# Nanobody variants against a Chlorophyta homeodomain-like protein

The binder, a nanobody, covered a largely helical surface of a homeodomain-like protein from Chlorophyta. Acidic side chains lined one helix, beside a hydrophobic patch that extended onto another helix and the loop after it.

Target: MGSRTGQQCAQRWRHKVNPNIKREKWTEEEDERLLELVGVHGNAWAEISRQLEGRTDQQCMGRWRRHLDPGIKRVSWAAPEDAALASLHARHGSHWSAIAKSIDGRTAQQCRARW

Starting nanobody: QVQLQESGGGLVQPGGSLRLSCAASGFTSAKILMNWVRQAPGEGREWVSSIIPKGGMTYYADSVKGRFTIARDNVKNTLYLLMDSLKSDDTAVYYCARSRFSRALGEWIIESWGQGTQVTVSS

Co-folded model of the target and the binder:
């Protein structure tokens, strides 16, 4: 009956995620919901987490501050500009000054950072 | 199908005010991070302001902070930019833009914008 050791049981327990707290990547639906909840509640992370099943207040705050907050992740490129950047890089390589001259409204630094 | 139509631009004296409007169709703007972006003659596009879904948080470029106000009427599906204390440096074509968070790129990107409305601040 002792074919399973206490180490095996402890190992299984240590690898088991608390079932009420998610560990997986944020889904698109969760991101959309978080964005709406921040819009309603501001920085009330405890209230936000109560409305996002399986996410703690620290997870909600961390997702917002590191990934979603437009104050940090400003809009910088349109899809047509991404297509132009890819095409120009295929022709010019990493000659960012030359590439930037072909993309209206962008600097060489912006092109390099986007790549 | 997605359409953004800006209006309300014009010629105004320094210190004057304007209200820009952006009529959205083909999507619900209240669910979208909406933006105003401007482009002055001979310059790149400059982000001006953003409003997140539900409208609880707004963001402004330092150059317009305290003078411009972004707002949204969710019933009319219409975005506004209220511009006060206008300066010659505010002369530009103003675009209304919807954005999407690109999970692959880790940043907000513009999906579409309108044809723009010209604002000219001149004495």
């Amino acid at each position: 009956m002792g074919s399973r050791t206490g180490q095996q049981c402890a190992q299984r327990w240590r690898h088991k995620v608390n079932p009420n707290i998610k560990r997986e990547k944020w889904t698109e639906e969760e991101d959309e919901r978080l964005l709406e909840l921040v819009g309603v509640h501001g920085n009330a992370w405890a209230e936000i987490s109560r409305q996002l099943e399986g996410r703690t207040d620290q997870q909600c705050m961390g997702r917002w501050r590191r990934h979603l907050d437009p104050g940090i992740k400003r809009v910088s490129w349109a899809a047509p500009e991404d297509a132009a950047l890819a095409s120009l890089h295929a022709r010019h390589g990493s000659h960012w000054s030359a590439i930037a001259k072909s993309i209206d409204g962008r600097t060489a630094q912006q092109c390099r950072a986007r790549w | 199908q997605v359409q953004l139509q800006e209006s309300g631009g014009g010629l105004v004296q320094p210190g004057g005010s304007l209200r820009l409007s952006c009529a959205a169709s083909g999507f619900t703007s209240a669910k979208i991070l909406m933006n105003w972006v401007r482009q002055a003659p001979g310059e790149g596009r400059e982000w001006v302001s953003s409003i997140i879904p539900k409208g609880g948080m707004t963001y402004y470029a330092d150059s317009v902070k305290g003078r411009f106000t972004i707002a949204r009427d969710n019933v009319k599906n219409t975005l506004y930019l209220l511009m006060d204390s206008l300066k010659s440096d505010d002369t530009a074509v103003y675009y209304c833009a919807r954005s999407r968070f690109s999970r692959a790129l880790g940043e907000w990107i513009i999906e579409s914008w309108g044809q723009g409305t010209q604002v000219t601040v001149s004495s």

Residues are numbered sequentially along each chain, not by an antibody scheme. All structures and binding outcomes here were computed by a model, not measured. Each variant was made from the incumbent, the best design so far, and compared with it.

## CDR2 and CDR3 around the hydrophobic patch

Swapping isoleucine 52 to leucine in CDR2 left predicted binding about the same. Ile52 had rested against target Leu35, Val38, Gly39, Trp64 and Pro70, and leucine kept all but Leu35. The pose shifted, parting binder Lys54 from target Gly39 and binder Met57 from target Val38, apparently at little cost. Isoleucine stayed.

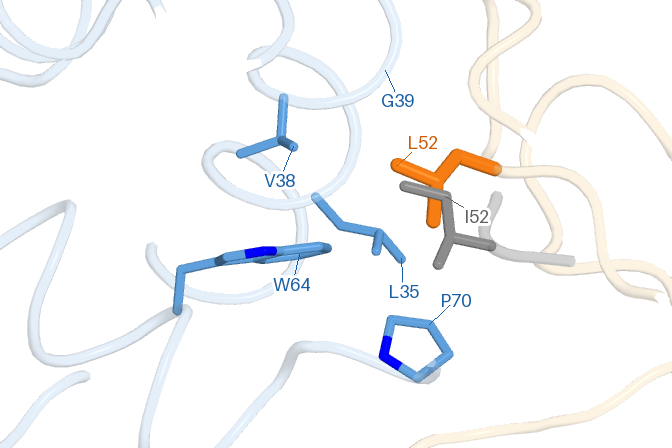
Isoleucine 52 (gray) to leucine (orange), with target Leu35, Val38, Gly39, Trp64 and Pro70 in blue. Only one of the repeated predictions is pictured each time, with dashes for its possible hydrogen bonds; a bond that most other predictions lack is treated as absent in the text.

A variant combining proline 53 to serine, phenylalanine 101 to glutamate and isoleucine 110 to aspartate was a poorer predicted binder. In the incumbent, Pro53 lay against target Leu35 and Glu36, Phe101 covered target His67 and Leu68, and Ile110 grazed target Ala79. The variant could not be placed reliably and was dropped. Lost nonpolar packing was a plausible cause, though no single swap could be blamed.

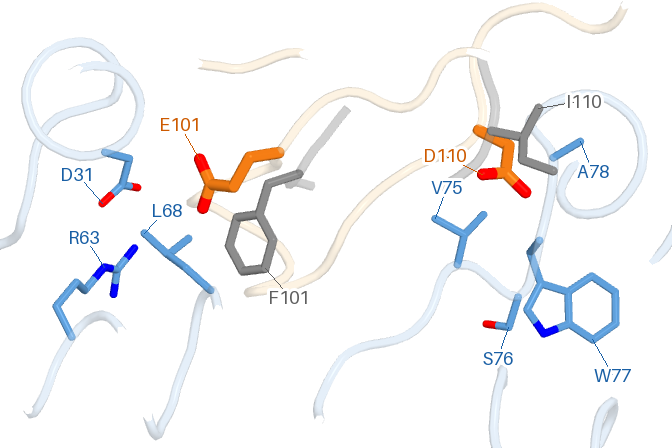
Phenylalanine 101 to glutamate and isoleucine 110 to aspartate, overlaid on the earlier pose near target Asp31, Arg63, Leu68 and Trp77.

## CDR3 along the helices

With arginine 103 changed to threonine, the nanobody was predicted to bind better and became the incumbent. Arg103 had hydrogen-bonded to the target's Trp26 backbone, touched its Thr27 and Glu28 and formed a salt bridge with its Asp31, but sat close to the like charge of target Arg63. Threonine fitted against Glu28 and Asp31 and hydrogen-bonded to the latter, so it probably relieved repulsion while keeping a polar anchor. As the pose moved, binder Phe101 reached Asp31 too, while binder Gly56 lost its backbone hydrogen bond to target Gly39 and binder Met57 left target Val38.

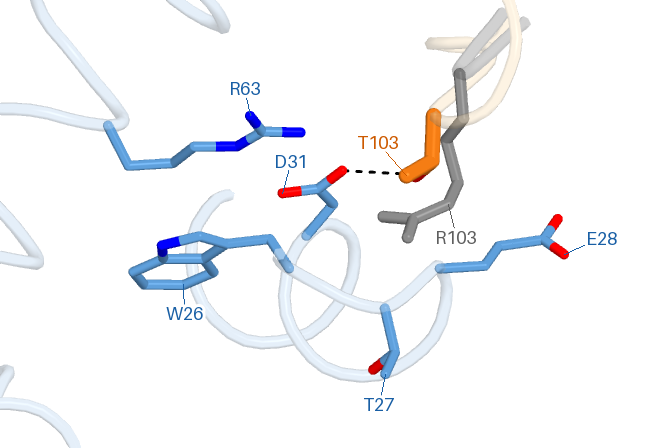
Arginine 103 to threonine beside target Trp26, Thr27, Glu28, Asp31 and Arg63, with the old binder overlaid on the new pose.

Tryptophan 108 to methionine was expected to reduce affinity sharply. The indole had lain against target Leu35 and Pro70, with a hydrogen bond to the backbone of target Leu68. Methionine is hydrophobic but has neither a broad ring nor a side-chain donor, which may explain why no dependable pose emerged. Trp108 was kept.

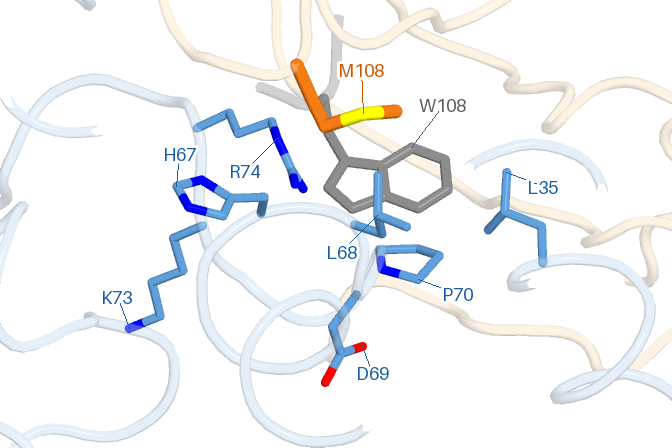
Tryptophan 108 to methionine among target Leu35, His67, Leu68 and Pro70.

Changing arginine 100 to asparagine gave a poorer predicted binder, which was set aside. Arginine had only brushed target Glu28, and asparagine only brushed target Glu32, while a shift brought binder Trp108 against target Arg74. These contacts did not explain the decline.

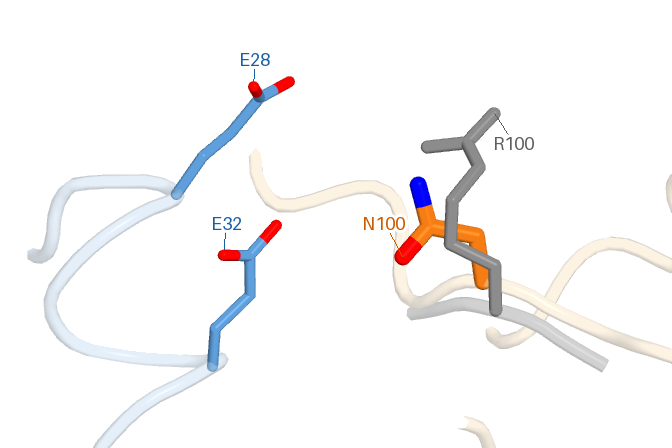
Arginine 100 to asparagine, with target Glu28 and Glu32.

Glycine 106 to glutamine made no real difference to predicted affinity. The pose adjusted, and a hydrogen bond from the glycine backbone to target Lys73 gave way to one from glutamine to target Arg63. The trade seemed even, and the incumbent stood.

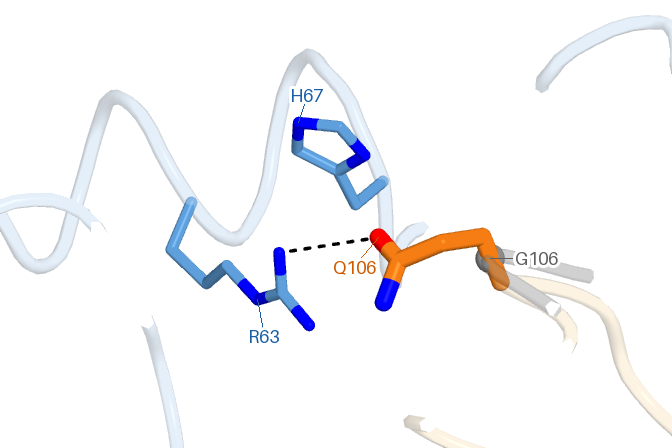
Glycine 106 to glutamine, with target Arg63 and His67.

Together, glycine 56 to valine, threonine 103 to isoleucine and glutamate 107 to methionine gave a variant predicted to bind far more weakly. It had no reliable pose and was not kept. Gly56 and Glu107 had made only glancing contact with target Gly39 and Lys73, respectively, whereas Thr103 had hydrogen-bonded to target Asp31. Isoleucine's side chain cannot make that bond, although the other swaps may also have contributed.

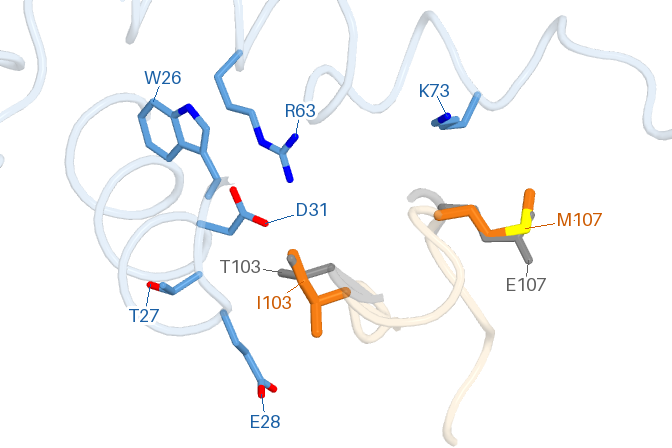
Threonine 103 to isoleucine and glutamate 107 to methionine, overlaid on the earlier pose near target Glu28, Asp31, Arg63 and Lys73.

The variant carrying lysine 54 to glutamine, threonine 103 to tyrosine and tryptophan 108 to phenylalanine was a much poorer predicted binder. Its placement was uncertain, and the incumbent remained. Lys54 had lain along target Glu36, Gly39 and Val40, so glutamine removed a positive charge near an acid. Tyrosine may have crowded the space by target Glu28 and Asp31, and phenylalanine lacked a donor for the target's Leu68 backbone. These effects could not be separated.

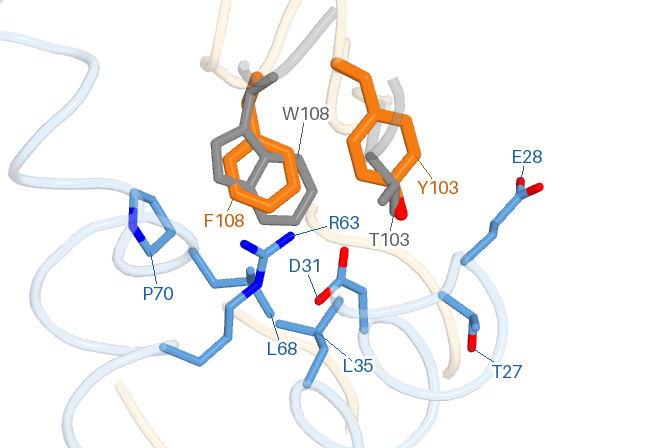
Threonine 103 to tyrosine and tryptophan 108 to phenylalanine, overlaid on the earlier pose near target Glu28, Asp31, Leu35, Leu68 and Pro70.

After a swap of tryptophan 108 to glycine, the nanobody was predicted to bind far worse. No trustworthy pose was found, presumably because no side chain remained to span target Leu35 and Pro70 or bond to target Leu68. The swap was discarded.

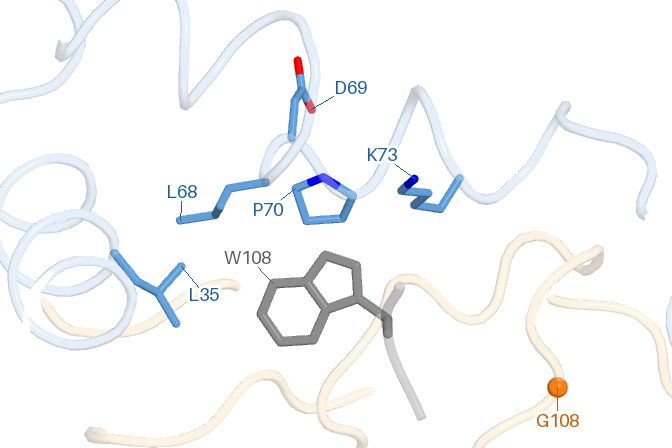
Tryptophan 108 to glycine, overlaid on the earlier pose near target Leu35, Leu68, Asp69 and Pro70.

Threonine 103 to serine was expected to reduce affinity. Serine preserved the hydrogen bond to target Asp31 but lost the packing against it and target Glu28, and binder Phe101 also lost touch with Asp31. A hydroxyl alone thus seemed insufficient, with threonine's methyl group helping to fill the site. Threonine was retained.

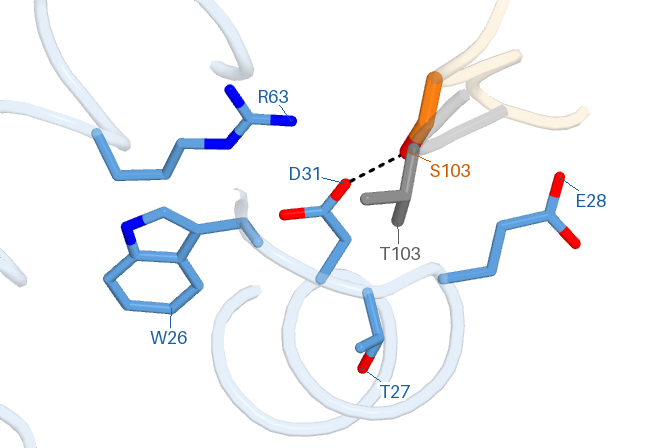
Threonine 103 to serine, with target Trp26, Thr27, Glu28, Asp31 and Arg63.

## CDR2 and its neighbouring loops

Predicted binding held roughly level when lysine 54 was changed to leucine. Leucine still met target Glu36 and Val40, but not Gly39. In the shifted pose, binder Gly55 gained a backbone hydrogen bond with target Gly39 and binder Ile52 left target Leu35. The charge appeared dispensable here, but without a gain lysine stayed.

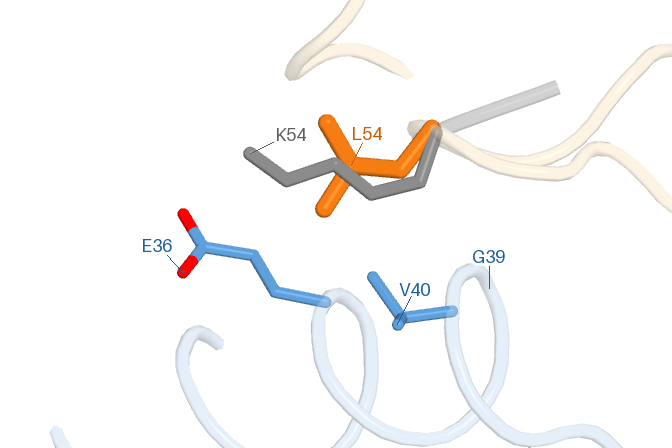
Lysine 54 to leucine beside target Glu36, Gly39 and Val40, with the old binder overlaid on the new pose.

Tyrosine 59 to tryptophan produced a far better predicted binder, the new incumbent. Like tyrosine, tryptophan hydrogen-bonded to target Asp69 and lay over target Pro70 and Gly71, but its larger ring also reached target Trp64. The nanobody resettled and CDR1 engaged the acidic helix: binder Ser29 hydrogen-bonded to target Glu32, and binder Lys31 leaned on that residue and formed a salt bridge with target Glu28. Meanwhile, binder Ile52 drew back from target Leu35, Val38 and Gly39. The gain probably reflected both wider aromatic contact and the new polar pairings.

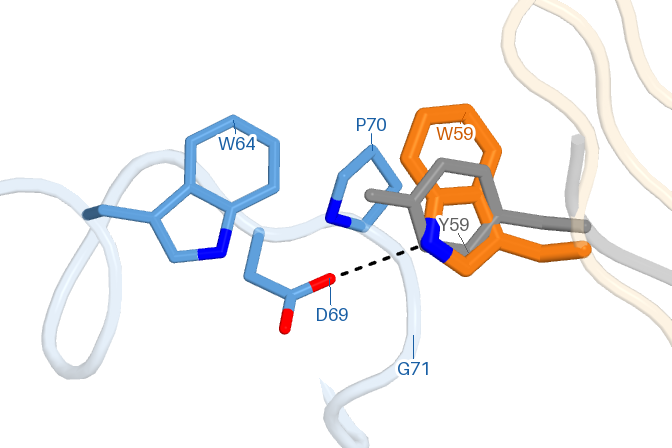
Tyrosine 59 to tryptophan, with target Trp64, Asp69, Pro70 and Gly71.

A variant with lysine 31 to leucine, isoleucine 52 to proline and methionine 57 to leucine was predicted to bind more weakly and was dropped. Leu31 touched target Glu28, Asp31 and Glu32 but could form no salt bridge. Pro52 lost isoleucine's faint contact with target Leu35, and Leu57 kept target Val38 and Gly39 but missed Trp64. In the altered pose, binder Ala30 met target Glu32 as binder Ser29 lost its hydrogen bond there, and the binder's Thr103 backbone bonded to target Arg63. Poorer pairing with the acids may have mattered, but no swap was tested alone.

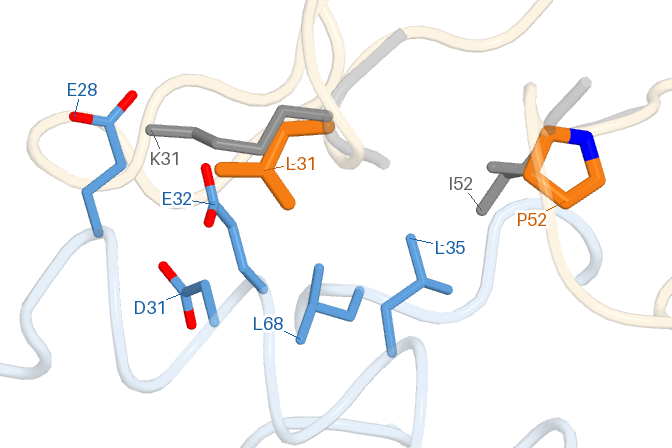
Lysine 31 to leucine and isoleucine 52 to proline near target Glu28, Asp31, Glu32 and Leu35, with the old binder overlaid on the new pose.

## The centre and rim of the site

Swapping tryptophan 108 to asparagine gave a far poorer predicted binder, and the incumbent was unchanged. The variant could not be positioned with confidence. Asparagine can donate a hydrogen bond, but was probably too short and polar to replace an indole that reached the target's Leu68 backbone while covering its Leu35 and Pro70.

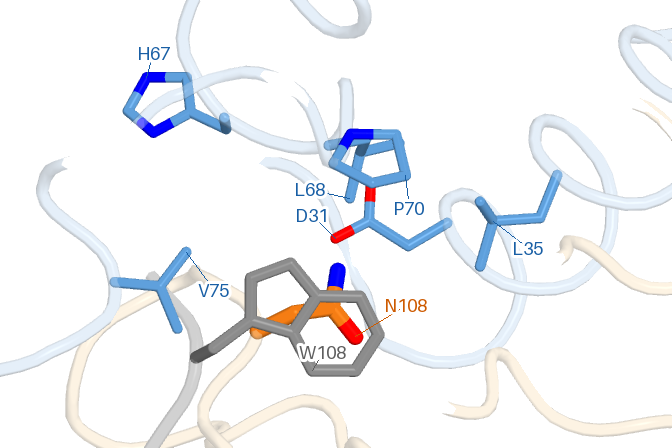
Tryptophan 108 to asparagine among target Leu35, His67, Leu68 and Pro70.

Glycine 55 to valine, serine 99 to glutamate and leucine 105 to arginine were jointly expected to enhance affinity, and all three entered the incumbent. Neither Gly55 nor Ser99 had touched the target consistently. Val55 now sat against target Glu36 and Gly39, and Glu99 formed a salt bridge with target Arg74. Leu105 had skimmed target Gln109, whereas Arg105 found no lasting partner. A shift in pose added a hydrogen bond from the binder's Ala30 backbone to target Glu32, and brought binder Lys31 onto target Leu35 and framework Trp47 onto target Arg74. The added packing and charge pairing plausibly helped, but the credit belonged to the set.

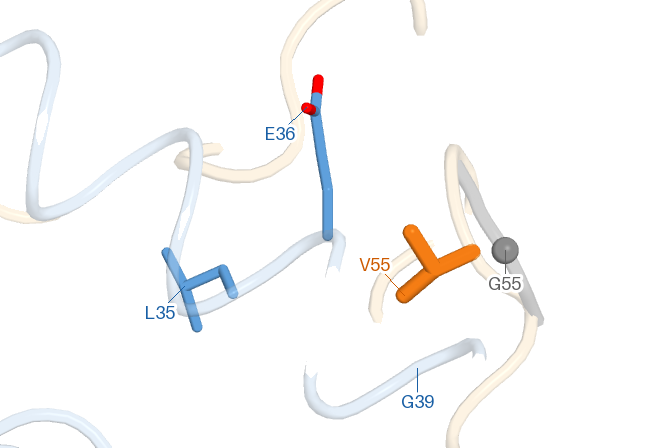
Glycine 55 to valine beside target Leu35, Glu36 and Gly39, with the old binder overlaid on the new pose.

With valine 55 changed to threonine, the nanobody was predicted to bind about equally well. The pose moved, and the similarly shaped threonine kept target Gly39 but lost target Glu36, suggesting that this contact counted for little. Valine remained.

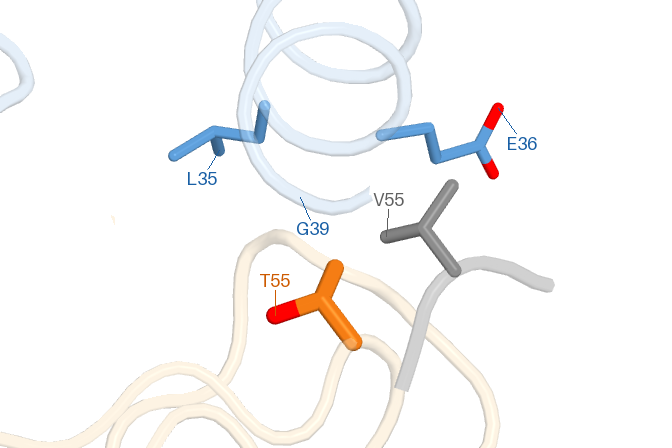
Valine 55 to threonine, with target Leu35, Glu36 and Gly39.

## The whole interface

The best design carried glycine 55 to valine, tyrosine 59 to tryptophan, serine 99 to glutamate, arginine 103 to threonine and leucine 105 to arginine. It was predicted to bind far more tightly than the start, with a confidently modelled interface.

Final nanobody: QVQLQESGGGLVQPGGSLRLSCAASGFTSAKILMNWVRQAPGEGREWVSSIIPKVGMTWYADSVKGRFTIARDNVKNTLYLLMDSLKSDDTAVYYCARERFSTARGEWIIESWGQGTQVTVSS

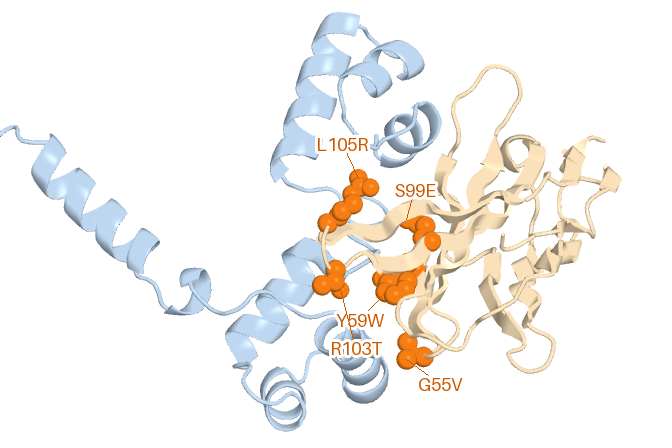
The final complex, with the target pale blue, the binder pale orange and side chains that differ from the start as orange spheres.

Against this target, the predictions favored two binder tryptophans flanking target Pro70. Trp108 also covered target Leu35 and bonded to the target's Leu68 backbone, while Trp59 extended to target Trp64. At binder position 103 they favored threonine, small and neutral, which both packed against and hydrogen-bonded to target Asp31.

Around this core, the best design paired binder Lys31 with target Glu28 and binder Glu99 with target Arg74, and placed binder Met57 and Phe101 on the hydrophobic patch, although these positions were varied only in combinations. Single swaps at binder positions 52, 54, 55 and 106 made little difference. The predictions argued against replacing Trp108, putting arginine or serine at 103, or exchanging Arg100 for asparagine, however slight its contact looked.